# Comparing antibody variants against a Halobacteriovorax lysozyme inhibitor domain protein

The target is a C-type lysozyme inhibitor domain-containing protein from unclassified Halobacteriovorax.

Target sequence, possibly a single domain: MKLVKLFIISLITSFAFANSTNISCQGEGYSFSVHENKAVIKTLESTYDVSVKQSGANYTGVLKAEGYLGFRFILKGKEGELKLVGPKSVTKKMKCSIIK

Starting antibody Fv, numbered sequentially along its heavy (H:) and light (L:) chains: VH: QVQLVQSGAEVKKPGSSVKVSCKASGGTSDIAFNSWVRQAPGQGLEYLGWINTINGVTKYNEKFKGRVTITADKSTSTAYMELSSLRSEDTAVYYCAREEFWMDSDDDGKEYWGQGTMVTVSS VL: DVVMTQSPLSLPVTLGQPASISCRSSQSLLDDDGNNYLYWFQQRPGQSPRRLIYKASNRASGVPDRFSGSGSGTDFTLKISRVEAEDVGVYYCMQGFQSPYTFGQGTKLEIK

Computed backbone of the complex, before any changes:
């Protein structure tokens, strides 16, 4: 009976996670969805594909539109609030699904 | 507390150009609109245009289109307005205004005004 | 361009009394999200303008609560509940609904 020795090569690699928790949110005619470090914002008139950064319950990013300079979304459980930041700012309450 | 400081008064001949600077200091945000407004002596306020500091997009009052250029230098927090082909009716105080925004604030943006720059166009 | 019309253009007021300034736009300033893009500015003698009211009814930071804005669509009002000496100056409404942004003619507030 031959004993086979298995050498386990363990590589400890550090990954810097920049990705956000994936969510899909809708409310008041707007939607906000996140996949990794990208977000899609749908307003009444337009769709924006933007980068997003998560810090705790906050999702933020730059929005390159005439009336908006950025966005902030605050997630609380399955609810959240989207604010489009800028001269034509709006705030929208939403319901969300967390996506694995 | 943000302060906006504009360049000094200028006396110009008709047909020349003027470039007015507006430097922001005191903990400024990179996320801002910079606007330019003028006021002729004894007159009301007139909007020239704005620049979105994020993407450099500008919008001008069509009355001035072709003569006004608005720019921003984010590294120095300075906005500029250049008015070309000057006429006597361009004699005015030129104001810069800046509306700043923060992503992590519940408040709407904060607005600041420069002290004004007198531009006199005379023969 | 959106035309902004203020009334009155000259407003003499007794100290301690209320003041009211009307502003009318040539088209609605109300967007589909329910915001009115109407702003009020104060210019004291020899000073730069400052924003008093944004989006029709919101007081800017550091503005005394004796200033209030109201109205929607095309008709807007700035009210000063008790006029003080430092309130002397010219008041402008401005629309920020569409470019070019435009100002009213101004209302000169004076103490009687």
């Amino acid at each position: 009976m031959k004993l086979v020795k298995l050498f386990i090569i363990s590589l400890i690699t550090s990954f810097a996670f920049a990705n956000s928790t994936n969510i899909s949110c809708q409310g008041e005619g707007y939607s906000f969805s996140v996949h990794e470090n990208k977000a899609v914002i749908k307003t009444l008139e337009s769709t924006y594909d933007v980068s997003v950064k998560q810090s705790g319950a906050n999702y933020t990013g730059v929005l390159k539109a005439e009336g908006y300079l950025g966005f902030r979304f605050i997630l609380k459980g399955k609810e959240g609030e989207l604010k489009l930041v800028g001269p034509k700012s709006v705030t929208k309450k939403m319901k969300c699904s967390i996506i694995k | 507390q943000v302060q906006l400081v504009q360049s000094g008064a200028e006396v110009k001949k008709p047909g020349s150009s003027v470039k007015v600077s507006c430097k922001a200091s005191g903990g400024t945000s990179d996320i801002a609109f910079n606007s330019w407004v003028r006021q002729a002596p004894g007159q009301g306020l007139e909007y020239l245009g704005w620049i979105n500091t994020i993407n450099g997009v500008t919008k001008y009052n069509e009355k001035f289109k072709g003569r006004v250029t608005i720019t921003a230098d984010k590294s120095t927090s300075t906005a500029y307005m250049e008015l070309s082909s000057l006429r006597s009716e361009d004699t005015a105080v030129y104001y810069c205004a800046r509306e700043e925004f923060w992503m992590d604030s519940d408040d709407d943006g904060k607005e600041y005004w420069g002290q004004g720059t007198m531009v006199t166009v005379s023969s | 361009d959106v035309v902004m019309t203020q009334s009155p253009l000259s407003l003499p007021v007794t100290l301690g009394q209320p003041a009211s300034i009307s502003c009318r736009s040539s088209q609605s300033l109300l967007d589909d999200d329910g915001n009115n893009y109407l702003y009020w500015f104060q210019q004291r003698p020899g000073q730069s303008p400052r924003r008093l009211i944004y989006k029709a009814s919101n007081r800017a930071s550091g503005v005394p609560d004796r200033f209030s804005g109201s109205g929607s669509g095309t008709d807007f009002t700035l009210k000063i509940s008790r006029v003080e000496a430092e309130d002397v100056g010219v008041y402008y409404c401005m629309q920020g609904f569409q470019s070019p942004y435009t100002f009213g003619q101004g209302t000169k507030l004076e103490i009687k």

Every structure and binding verdict here comes from computation rather than measurement.

## H:D104F + L:D33E

What happens when CDR-H3 gains an aromatic ring and a CDR-L1 acid grows longer?

Prediction: Computed binding goes up. H:D104 only grazes target R72, whereas phenylalanine packs against target strand residues N58, T60, R72 and I74. L:E33 keeps the aspartate's target contacts: a hydrogen bond to Y30, packing with Y30 and V90, and a salt bridge to K92. The ring seems the likelier cause, but neither mutation is tested alone. This mutant becomes the running best.

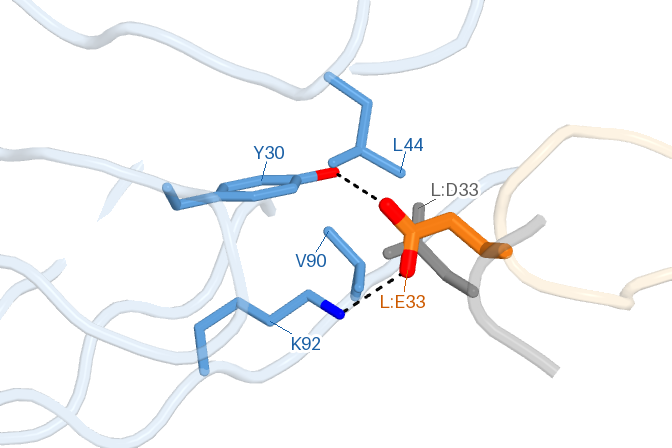
L:D33E beside target Y30, L44, V90 and K92, with the old side chain gray, the new one orange and target residues blue. Only one of the repeated predictions is pictured each time, with dashes for its possible hydrogen bonds; the text counts only contacts that most of the models share.

## H:I54V + H:E99L

How does a smaller CDR-H2 side chain fare alongside an acid-to-leucine swap in CDR-H3?

Prediction: The pair badly underperforms in silico. In the running best, H:I54 rests against target V62 and L69, and H:E99 brushes P87. The mutant cannot be placed reliably on the target, so contacts cannot show which mutation is responsible.

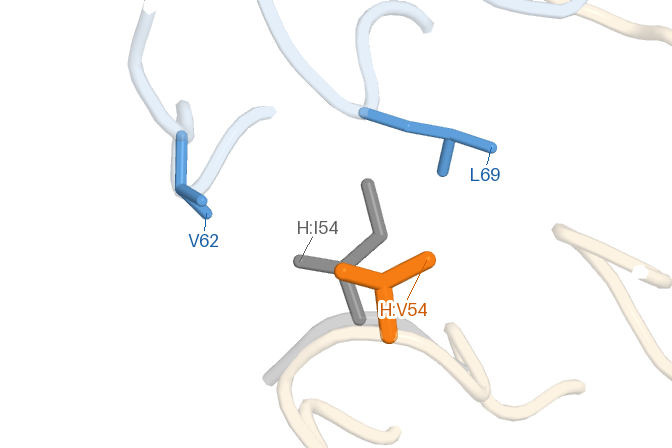
H:I54V overlaid on the earlier pose, near target V62 and L69.

## H:S105D

What does another acid do in CDR-H3?

Prediction: The mutant is a poorer predicted binder. H:S105 makes a backbone hydrogen bond to target K83, while the aspartate version has no dependable pose. Repulsion from neighbouring H:D106, H:D107 and H:D108 might disturb the loop.

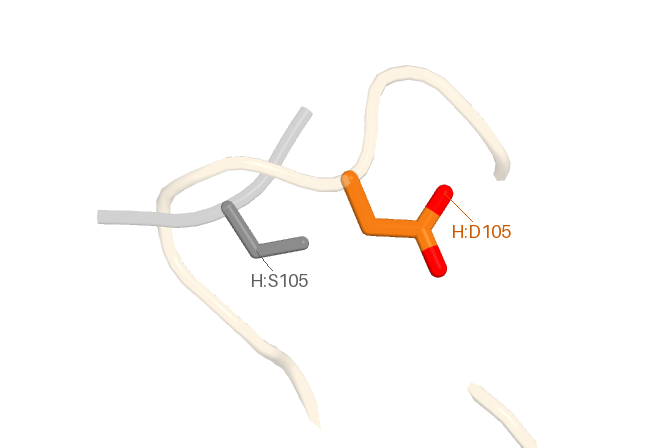
H:S105D overlaid on the earlier pose, with no target residue close enough to draw.

## H:M103V

Can valine stand in for the CDR-H3 methionine?

Prediction: Computed binding goes down sharply. H:M103 lies against target G70, R72 and V85 and forms a backbone hydrogen bond to R72. A short, branched side chain may fit this strand surface less well, though the mutant's placement is too uncertain to tell.

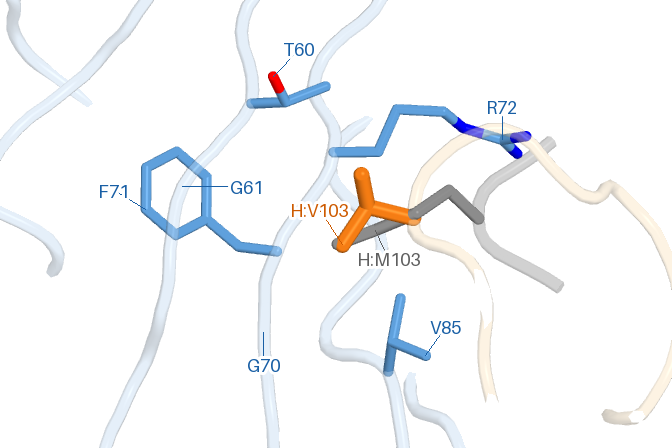
H:M103V with target T60, G61, G70, F71, R72 and V85.

## H:F101N + L:E33D

What if a CDR-H3 ring becomes a polar amide while L:E33 returns to aspartate?

Prediction: The modelled interface deteriorates severely, leaving no trustworthy pose. Beforehand, H:F101 covers target L69, V85, G86 and P87, a largely nonpolar patch ill suited to asparagine. Since both acids at L:33 make the same contacts in earlier models, suspicion falls on the lost ring, although this pair cannot prove it.

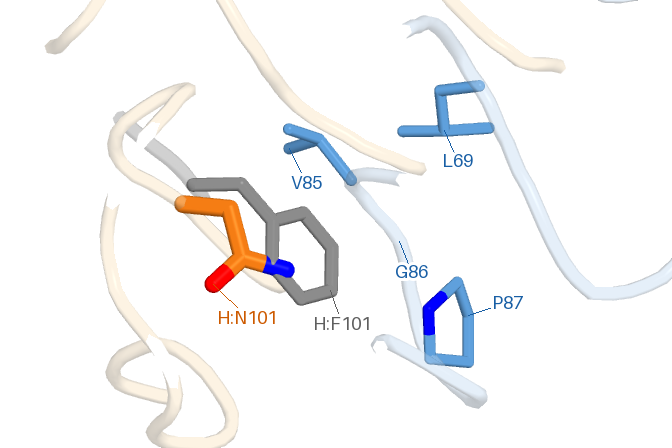
H:F101N overlaid on the earlier pose, by target L69, V85, G86 and P87.

## H:F33T

How does trading phenylalanine for threonine play out in CDR-H1?

Prediction: This mutant is a far better predicted binder and becomes the running best. H:F33 touches target L69 and P87, and threonine keeps only L69. Elsewhere, H:W102 gains a backbone hydrogen bond to target K83, and H:M103 shifts from V85 to T60. Removing bulk may let CDR-H3 settle more comfortably against the strands.

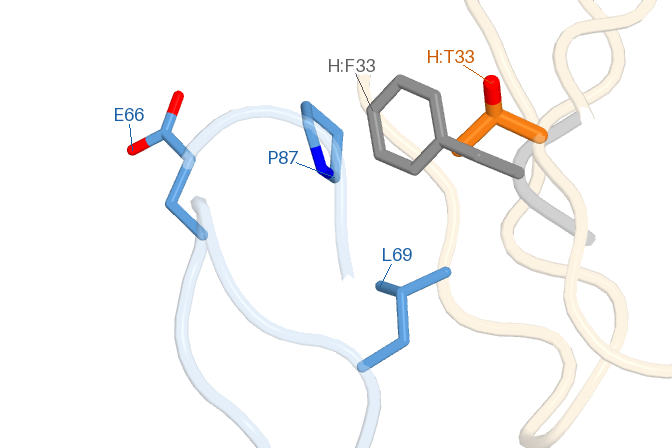
H:F33T near target E66, L69 and P87.

## L:S99D

Does aspartate suit this CDR-L3 position?

Prediction: The mutation is predicted to destabilize the complex. Serine hydrogen-bonds to target E66, whereas aspartate puts a negative charge beside that acid, making repulsion a likely explanation. The bond between H:W102 and target K83 also disappears, and new hydrogen bonds from H:D107 and H:D108 apparently do not compensate.

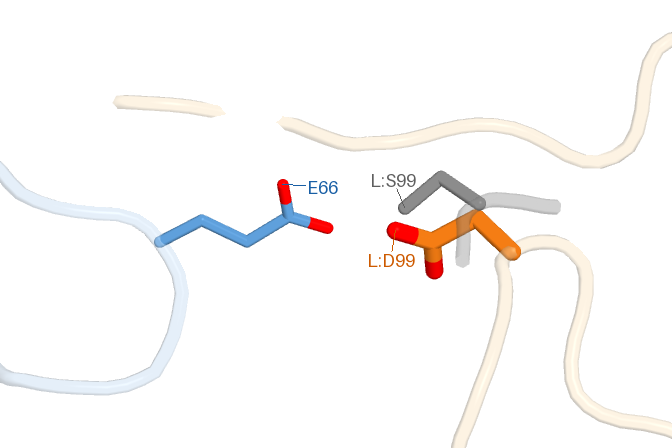
L:S99D next to target E66.

## H:F104Y

What does adding a hydroxyl to this CDR-H3 ring do?

Prediction: Computed binding goes down steeply. Tyrosine retains target N58 and R72 but loses T60 and I74. The backbone hydrogen bonds from H:W102 to target K83 and from L:F97 to K88 go too. The hydroxyl needs room and a polar partner, and may push the ring out of place.

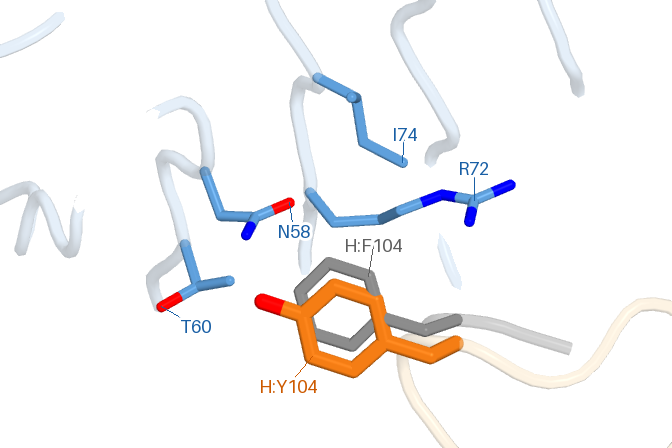
H:F104Y with target N58, T60, R72 and I74.

## L:F97Y

And the same substitution in CDR-L3?

Prediction: Computed binding is essentially unchanged, and the running best stays. Either residue hydrogen-bonds to target K88 through the backbone, which probably leaves the hydroxyl little to affect.

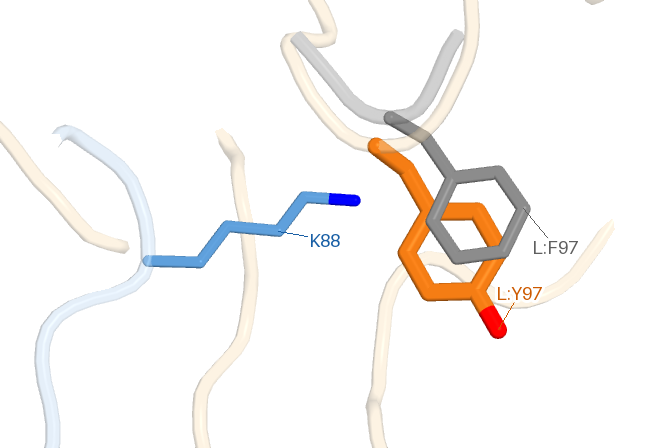
L:F97Y beside target K88.

## L:Y37V

What follows from shrinking a CDR-L1 tyrosine to valine?

Prediction: The mutant underperforms in silico. Tyrosine leans on target K88, while valine makes no lasting target contact, and L:F97 loses its bond to K88 as well. The ring may help hold that long lysine in position.

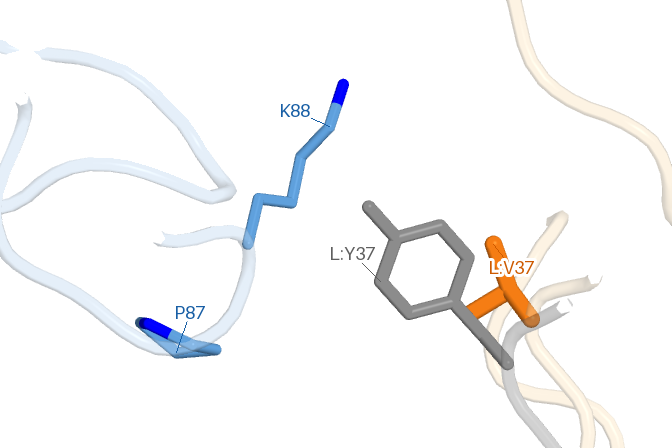
L:Y37V near target P87 and K88.

## H:F101P

Can proline take this phenylalanine's place in CDR-H3?

Prediction: The result is a much poorer predicted binder. H:F101 sits against target V85, G86 and P87 in the running best, and the mutant finds no convincing placement. Proline also constrains the backbone, but the earlier asparagine mutant suggests the missing ring as a shared cause.

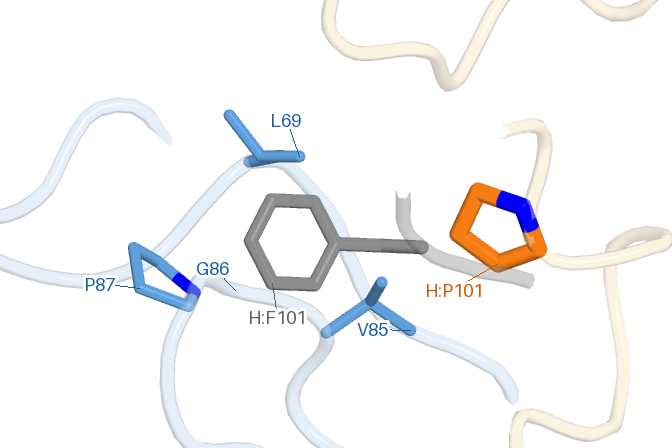
H:F101P with target L69, V85, G86 and P87.

## L:Y37E

How does a CDR-L1 glutamate fare opposite target K88?

Prediction: The modelled interface deteriorates. Glutamate still touches K88 but forms no salt bridge, and the backbone hydrogen bond to that lysine moves from L:F97 to L:G96. Together with valine, this suggests that the site prefers a broad aromatic face even to an opposite charge.

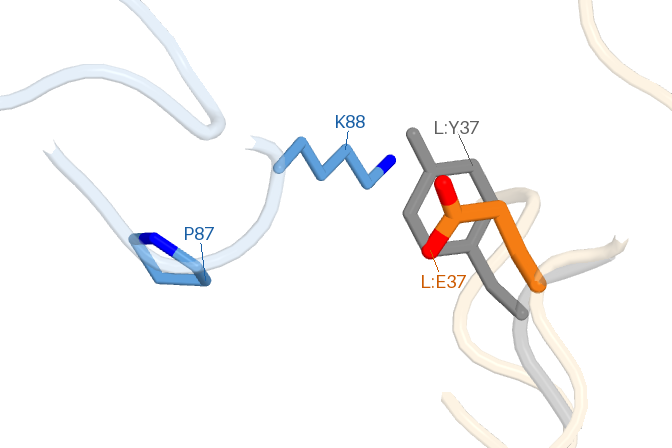
L:Y37E near target P87 and K88.

## H:M103V with H:T33 in place

Does valine behave differently now that the running best carries H:F33T?

Prediction: It is again predicted to destabilize the complex greatly. Methionine packs with target T60, F71 and R72, while valine meets G70, F71 and V85, keeping the backbone bond to R72. Despite some new contacts, H:F104 loses target I74, H:W102 loses its bond to K83, and L:S99 its bond to E66. Methionine's reach may help seat the whole loop.

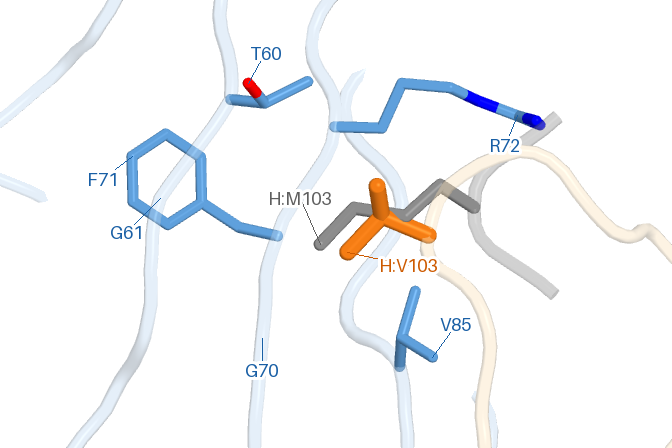
H:M103V among target T60, G61, G70, F71, R72 and V85.

## L:Y39F

Does this CDR-L1 tyrosine need its hydroxyl?

Prediction: Computed binding holds about level, and the mutation is not kept. Tyrosine only skims target P87 and phenylalanine has no consistent target contact, so little seems at stake.

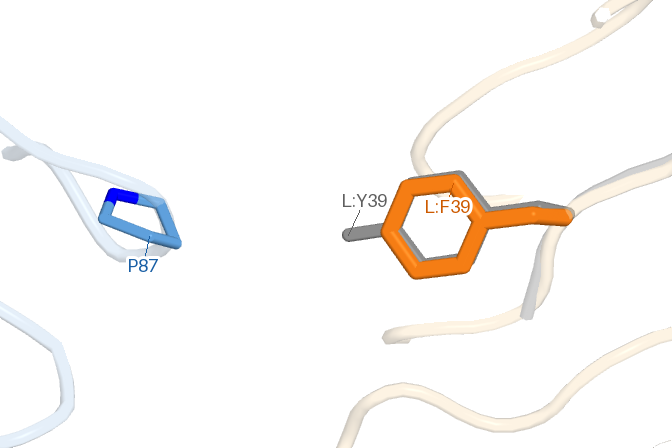
L:Y39F beside target P87.

## H:I54T

What if this CDR-H2 isoleucine becomes smaller and more polar?

Prediction: The mutant roughly ties in silico, so isoleucine stays. Threonine keeps target V62 but gives up L69, while H:W102 loses its bond to K83 and H:M103 its contact with T60. The contacts do not explain why these losses cost so little.

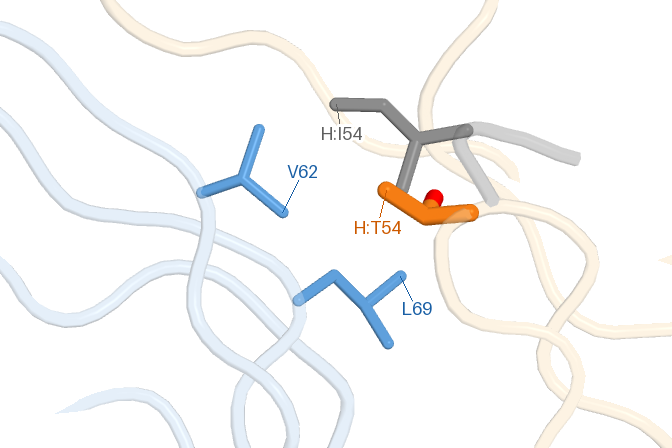
H:I54T with target V62 and L69.

## H:N52G

What comes of removing a CDR-H2 side chain altogether?

Prediction: The modelled interface improves, making this the running best. Asparagine packs against target L69, which glycine scarcely reaches. However, H:N55 now meets target L69, H:K59 meets E66, and H:T33 meets P87. The extra space or backbone freedom may let these neighbours move closer.

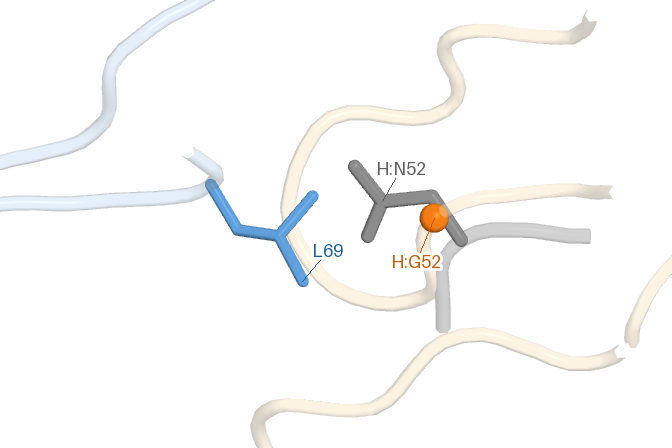
H:N52G next to target L69.

## What the predictions favor

The best design overall carries H:F33T + H:N52G + H:D104F + L:D33E. It is a far better predicted binder than the start, with a confidently modelled interface.

Its sequence: VH: QVQLVQSGAEVKKPGSSVKVSCKASGGTSDIATNSWVRQAPGQGLEYLGWIGTINGVTKYNEKFKGRVTITADKSTSTAYMELSSLRSEDTAVYYCAREEFWMFSDDDGKEYWGQGTMVTVSS VL: DVVMTQSPLSLPVTLGQPASISCRSSQSLLDDEGNNYLYWFQQRPGQSPRRLIYKASNRASGVPDRFSGSGSGTDFTLKISRVEAEDVGVYYCMQGFQSPYTFGQGTKLEIK

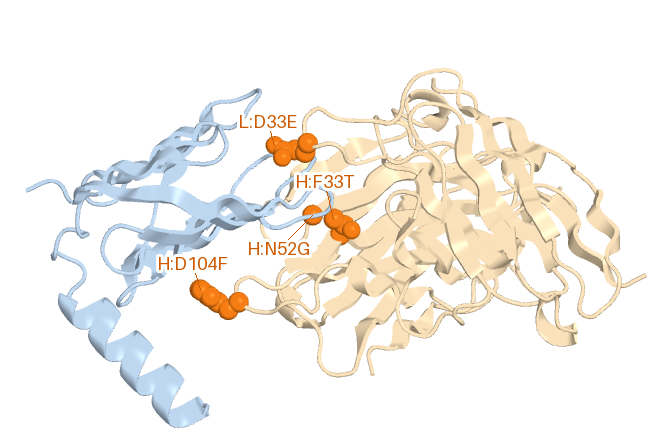
The final complex, with the target pale blue, the binder pale orange and side chains that differ from the start as orange spheres.

The predictions favor large nonpolar CDR-H3 side chains against the target's strands: H:F101 on V85, G86 and P87, the long H:M103 on T60, F71 and R72, and H:F104 on N58, T60, R72 and I74. Smaller residues are preferred at H:33 and H:52, probably because they give their neighbours room.

On the light chain, they favor an aromatic L:Y37 against target K88 and a neutral hydrogen-bond donor at L:99 facing E66. Either acid at L:33 pairs with target K92, while L:Y39F, L:F97Y and H:I54T make little difference.

The changes to avoid, by these predictions, are removing the ring at H:101 or L:37, shortening H:M103 to valine, adding a hydroxyl to H:F104, and placing aspartate at H:105 or L:99.